An antibody Fv against the guanine nucleotide exchange factor MSS4

The starting design is an antibody Fv that sits on a largely acidic stretch of MSS4, where loops flank a short, hydrophobic helical segment. Every binding outcome and structure described here comes from computation, and none has been measured. Residues are numbered sequentially along each chain, with no antibody numbering scheme.

Target sequence: MEPAEQPSELVSAEGRNRKAVLCQRCGSRVLQPGTALFSRRQLFLPSMRKKPALSDGSNPDGDLLQEHWLVEDMFIFENVGFTKDVGNIKFLVCADCEIGPIGWHCLDDKNSFYVALERVSHE

Starting design: VH: EVKLHQSGAELVNPGASVKISCKAPGYTFTAGLIEWVKQRPGHGLEWIGEIDPLEDKTNYNEKFKDKATFTADTSSNTAYMQLSSLTSDDSAVYYCAKLGFHYWGQGTTVTVSS VL: DIELTQSPSSMYASLGERVTITCKASQDIDNKFNWFQQKPGKSPKTLIYHANILKDGVPSRFSGSGSGQDYSLIISSLEFEDMGIYYCLQYYSSPKTFGGGTKLELK

In silico complex, binder last:
């Protein structure tokens, strides 16, 4: 992954999602086309599972993920739930089937919500 | 599509209290705020307030802060709104909503006898 | 409190007509704004959120526009199933407030 390049099939010239963002397991809509910005940021997300633990501190398994959809308002999501706080972090899950984490939110940065490109599908 | 189920209609006497329940599944229950809304015929929709079920924090519309009390039970995935000291002005349909109002309960009709 | 002035309060329209409903906020609300449709005996249903995002499953004849204080809901070609009451909502500041509603009836 190169800093100067973006996945062109998924990212518009304006840096927005070209396609809808969907849950990989159940297909429910997470984000409509054009509603999020592509963001390159290194974030640790625990391994995906149904009903992830409400605490991240006891689970060493996960991925350092680099590519995310960023939104500034939680109400832009159609179908996202949040885990309990893990320190200063909430993780995002599918609200319908509860698989996750698919995303990451820092409580100190109230207007920044990240959904990992690798943890969702695009249609 | 409907993720919220509310308790049934209530017929109550003036001065009594009523407790309305709103049940949501797992992570949907804990995802963000549970909103409570009042609808009377001819008065449209009024926001009563909200509760964060994870942090047990409430935010009430000033007009309702002496009327409504919110609680939440994460073990049963159920939020509650208690309405106290009922008068005829409290006769209405009450809704719960979640996920930025993307999901609404079916409504609970409260009728306060005259 | 932020007041939402919704116009018109009621209207008649013909099938296939373009319908515009407006909602004016008493201050800038930064697109923290939703549109709902409510049919008799039913719960409100979200049509448009964040001023201009169409909710999945809502027909594409619905759209939202506006910014700042002035917002519009547009139905490009009215269909029979679109009859009902439409409400706007701001969630920019507490208390959250709704517009007074617009009743849309077939002419």

The light chain covers the target from Asp73 to Glu78. Light Lys32, His50 and Tyr91 gather around Asp73, while light Tyr49, a framework residue, lies across Phe75, Ile76 and Glu78. Light Ile53 rests on Gln32, Thr35 and Ile76, and light Asp56 forms a salt bridge with Arg29.

The heavy chain takes over from there. In CDR-H3, heavy His102 hydrogen-bonds to the target's Phe77 backbone and heavy Tyr103 to Asn79. In CDR-H1, heavy Tyr27 nestles among several target residues, including Pro52, Val93 and Glu98, and heavy Ala31 touches Gly81. CDR-H2 puts heavy Leu54 against Lys84 and heavy Glu55 near the like charge of Asp85. Each mutant is compared with the baseline, meaning the best design up to that point.

1. Heavy A31V ranks far worse than the baseline. The alanine's methyl group lies against the target's Gly81, and with valine there the complex has no reliable pose. A glycine lets a partner come right up to the main chain, so the likely problem is that a branched side chain needs more room than this close approach allows.

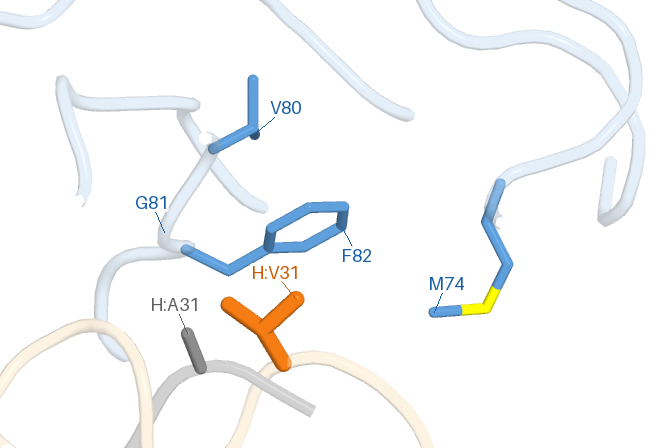
Heavy A31V beside target Met74, Val80, Gly81 and Phe82, with the old side chain in gray, the new one in orange and target residues in blue. Throughout, dashed lines are the polar contacts of just the one model drawn; the text counts only contacts that most of the models share.

2. With light Y91F, the design ranks far worse. This CDR-L3 tyrosine hydrogen-bonds to the target's Asp73 and leans on Phe75. Phenylalanine keeps the ring and drops only the hydroxyl, yet the mutant cannot be placed with confidence. That suggests the bond to the Asp73 carboxylate is an important anchor.

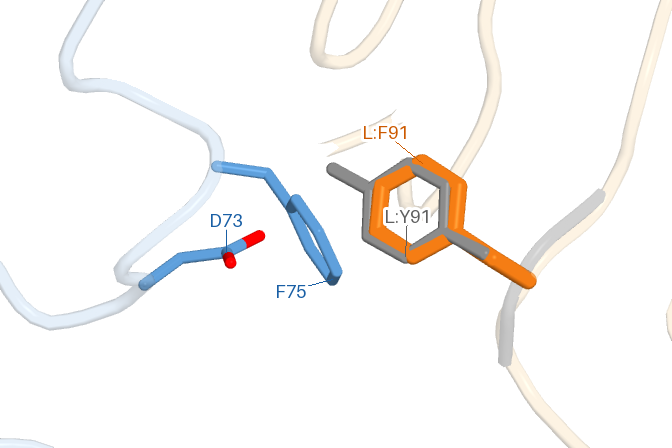
Light Y91F laid onto the earlier design's pose, with target Asp73 and Phe75.

3. Heavy G100E, in CDR-H3, also ranks far worse. The glycine only grazes the target's Phe75, and the glutamate version finds no convincing fit. The swap probably forces bulk into a tight spot and brings negative charge toward an already acidic surface. The loop may also need glycine's backbone flexibility, and this mutant cannot separate those causes.

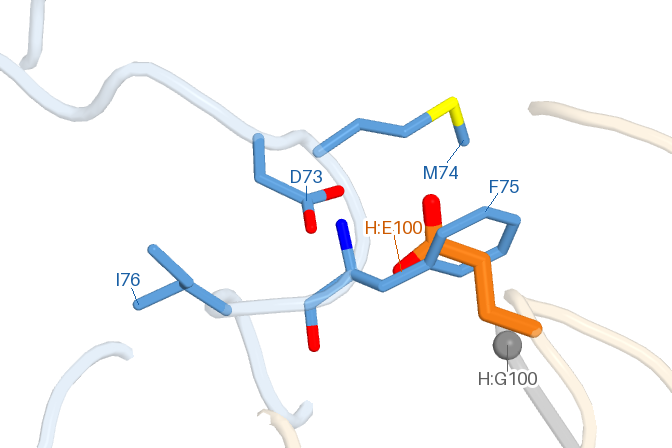
Heavy G100E laid onto the earlier design's pose, near target Asp73, Met74, Phe75 and Ile76.

4. The light Y49F mutant ranks worse. Tyrosine here packs against the target's Phe75, Ile76 and Glu78, and hydrogen-bonds to Glu78 and to the backbone of Ile76. Phenylalanine could in principle keep the packing, but the pose becomes uncertain, so the hydroxyl appears to help hold the light chain in place.

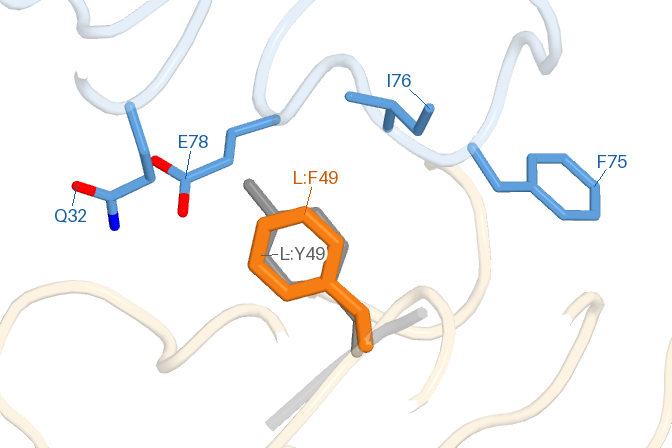
Light Y49F with target Gln32, Phe75, Ile76 and Glu78.

5. Swapping heavy H102Y gives a design that ranks far worse. The histidine hydrogen-bonds to the target's Phe77 backbone while resting on Glu78, and no trustworthy pose emerges with tyrosine. Although tyrosine can also donate a hydrogen bond, its hydroxyl sits much farther out than a histidine nitrogen and would probably overshoot the same partner.

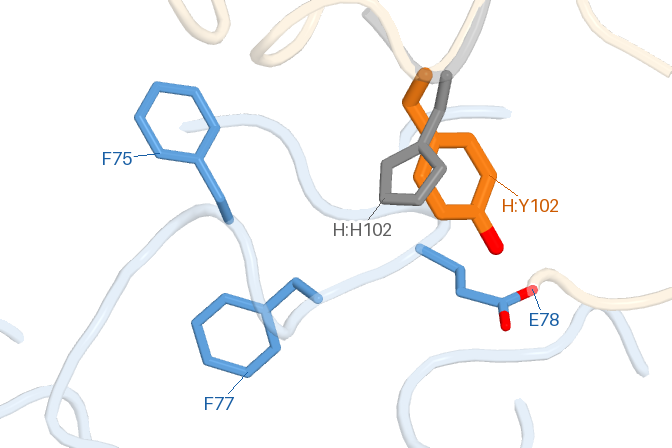
Heavy H102Y laid onto the earlier design's pose, with target Phe75, Phe77 and Glu78.

6. Light Y49L ranks far worse, a steeper fall than phenylalanine gives at this position. Leucine cannot make the tyrosine's hydrogen bonds to the target's Ile76 and Glu78, and it also lacks a flat ring to lay against Phe75 and its neighbors. Again the pose is unresolved. Taken together, the two mutants suggest that ring and hydroxyl each contribute.

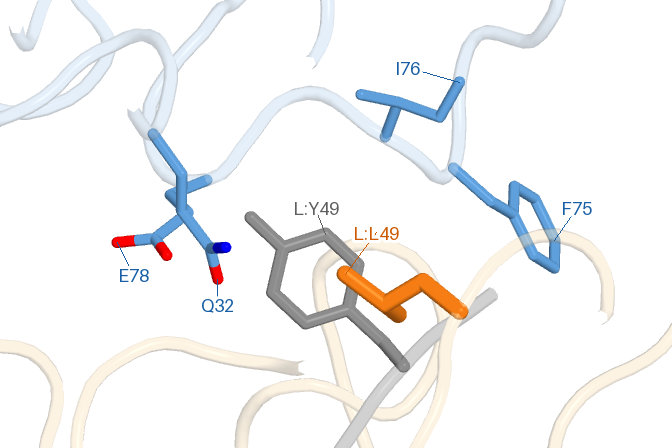
Light Y49L with target Gln32, Phe75, Ile76 and Glu78.

7. For heavy L54W, the design ranks about the same. Tryptophan lies against the target's Lys84 just as leucine does, and the larger ring picks up no new partner. Elsewhere, heavy Thr28 loses its hydrogen bond to the Ala95 backbone. This part of CDR-H2 seems to have room for bulk without rewarding it, and the baseline keeps its leucine.

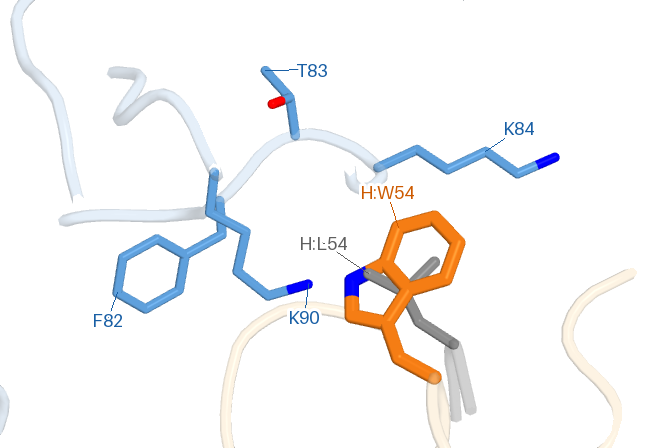
Heavy L54W with target Phe82, Thr83, Lys84 and Lys90.

8. The light Y91D swap ranks far worse and leaves the binding mode undefined. Aspartate gives up the ring that meets the target's Phe75 and replaces the donor to Asp73 with a carboxylate that should repel it. As with phenylalanine, the simplest reading is that Asp73 needs a hydrogen-bond donor from this position.

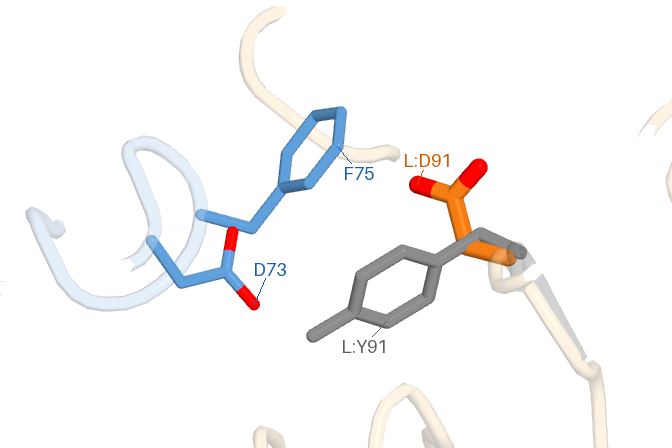
Light Y91D laid onto the earlier design's pose, with target Asp73 and Phe75.

9. Light K32R, in CDR-L1, ranks better and becomes the baseline. Lysine merely packs against the target's Asp73, whereas arginine keeps that contact and adds a hydrogen bond to the Glu72 backbone. The guanidinium group preserves the positive charge and offers more donors, which plausibly suits this acidic loop. The heavy chain shifts too: its Glu55 gains a salt bridge with Lys90, its Leu54 meets Thr83 and its Leu99 meets Ala95. Meanwhile heavy Tyr27 leaves Val93, heavy Ala31 leaves Gly81, and heavy Thr28 loses its bond to Ala95, so the gain may not be purely local.

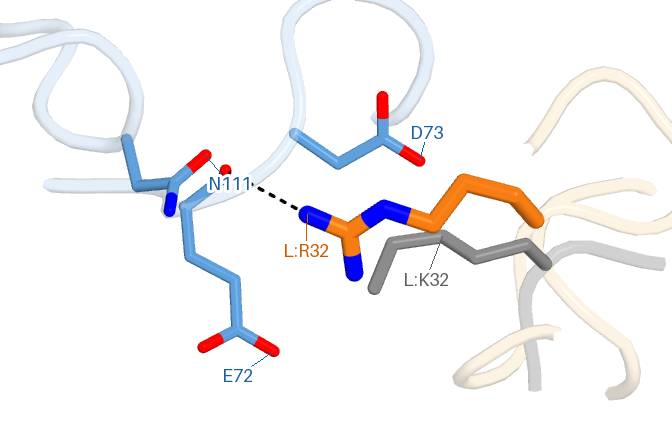
Light K32R with target Glu72, Asp73 and Asn111.

10. Heavy G32D ranks level with the new baseline and is not kept. The CDR-H1 glycine skims the target's Gly81 and Phe82, while aspartate brushes Met74 and Phe75 instead. Heavy Ala31 gains a main-chain hydrogen bond with Phe82, but heavy Glu55 loses its salt bridge to Lys90, and these changes may roughly cancel. There is evidently space for a small side chain here.

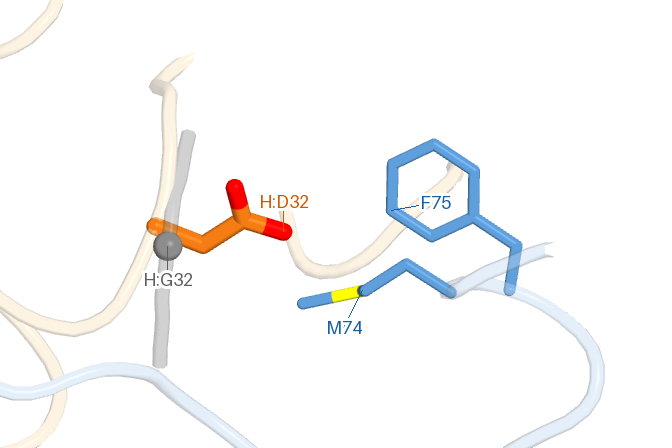
Heavy G32D with target Met74 and Phe75.

11. Light Y91F, now made alongside light Arg32, again ranks far worse. In the baseline, the tyrosine hydrogen-bonds to the target's Asp73 and packs against both Asp73 and Phe75. The mutant adopts a different pose, with the phenylalanine against Asp108. The neighboring arginine does not make up for the missing hydroxyl, which seems to help set the orientation of the whole Fv.

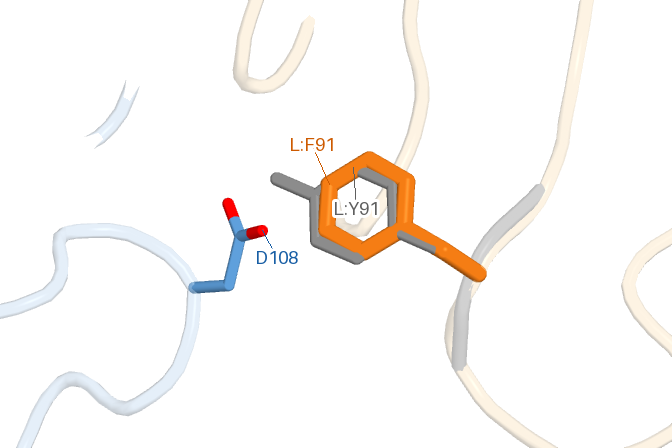
Light Y91F, with the old binder laid onto the new pose and target Asp108 drawn.

12. With heavy L99Q in CDR-H3, the mutant ranks worse. Leucine packs against the target's Ala95, and glutamine trades that contact for a hydrogen bond to the Val80 backbone. A polar amide pays a price for leaving water, and here the new bond apparently fails to cover both that cost and the lost hydrophobic contact.

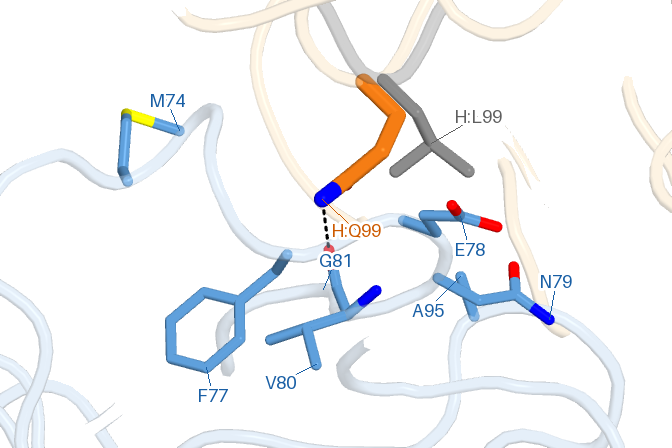
Heavy L99Q among target Met74, Phe77, Glu78, Asn79, Val80, Gly81 and Ala95.

13. Heavy G32T ranks better and is carried forward with light Arg32. The glycine's faint contact with the target's Gly81 and Phe82 goes, and threonine makes no persistent contact of its own. Next door, however, heavy Ala31 returns to Gly81 and forms a main-chain hydrogen bond with Phe82. Aspartate at position 32 brings about the same bond, so a side chain may steady CDR-H1 in a useful shape. Threonine perhaps does better because it adds no charge and spares the salt bridge to Lys90.

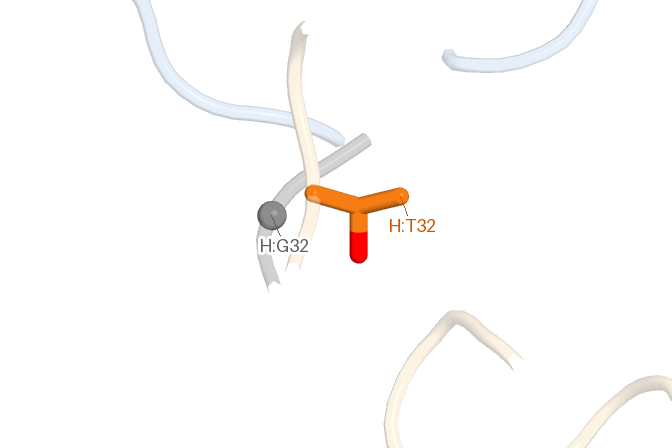
Heavy G32T, with no target residue close enough to be drawn.

14. The heavy D52S mutant, in CDR-H2, ranks better and becomes the baseline. Neither aspartate nor serine holds a contact with the target, so direct interactions do not explain the result. Heavy Thr32 now hydrogen-bonds to the target's Val80 backbone, and heavy Leu33 settles on Met74 and Phe75. In exchange, heavy Tyr27 leaves Cys97, heavy Ala31 stops packing on Gly81, and heavy Leu54 leaves Thr83. Removing a charge from an acidic CDR may let the heavy chain seat more comfortably on this acidic target.

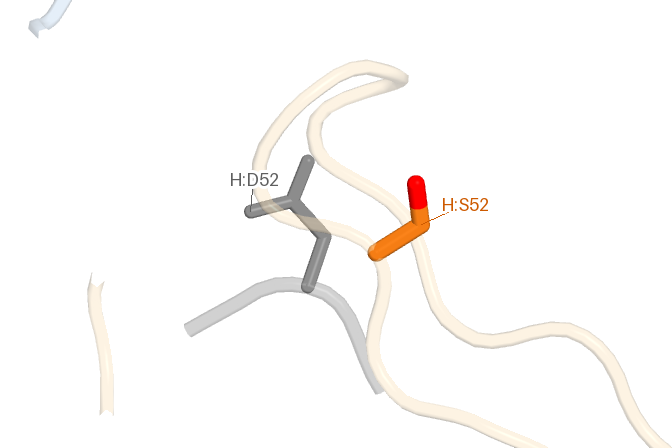
Heavy D52S, with the old binder laid onto the new pose and no target residue close enough to be drawn.

The best design overall is light K32R + heavy G32T + heavy D52S. It ranks far better than the start, and its interface is predicted with confidence.

Final design: VH: EVKLHQSGAELVNPGASVKISCKAPGYTFTATLIEWVKQRPGHGLEWIGEISPLEDKTNYNEKFKDKATFTADTSSNTAYMQLSSLTSDDSAVYYCAKLGFHYWGQGTTVTVSS VL: DIELTQSPSSMYASLGERVTITCKASQDIDNRFNWFQQKPGKSPKTLIYHANILKDGVPSRFSGSGSGQDYSLIISSLEFEDMGIYYCLQYYSSPKTFGGGTKLELK

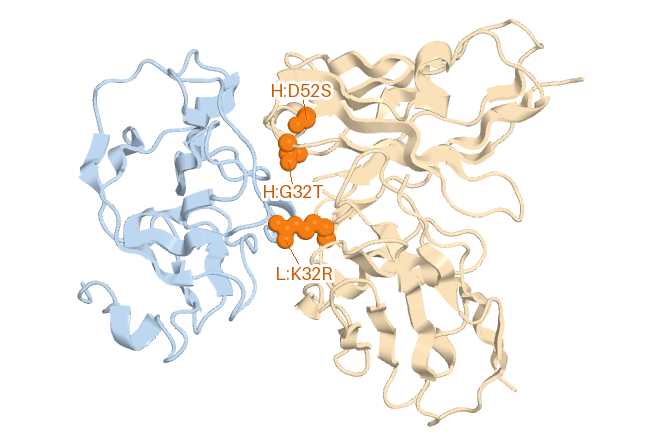
The whole final complex, with the target in pale blue, the binder in pale orange and the side chains that differ from the start as orange spheres.

The predictions favor a binder that pairs hydrogen-bond donors with close packing along the target's Glu72 to Phe82 stretch. On the light chain, that means tyrosine at 91 for Asp73 and Phe75, tyrosine at 49 for Ile76 and Glu78, and arginine at 32 to reach the Glu72 backbone. On the heavy chain, they favor histidine at 102 for the backbone of Phe75 and Phe77, and a hydrophobic leucine at 99, which ends up against Phe75 and Phe77 through Val80. Heavy Ala31 and Gly100 are best left small, with a neutral threonine at heavy 32 and serine at heavy 52.

The final model also places heavy Leu33 on Met74 and Phe75, heavy Leu54 on Phe82 and Phe113, and light His50 on Asp73 and Ile76. Salt bridges join light Asp56 to the target's Arg29, heavy Asp56 to Lys90 and heavy Lys98 to Asp96. Of these supporting positions only heavy 54 is varied, and extra bulk there brings no gain.

The predictions disfavor stripping the hydroxyl from either light-chain tyrosine, enlarging heavy 31, 100 or 102, making heavy 99 polar, and pointing a new carboxylate at the patch around the target's Asp73 and Phe75 from light 91 or heavy 100.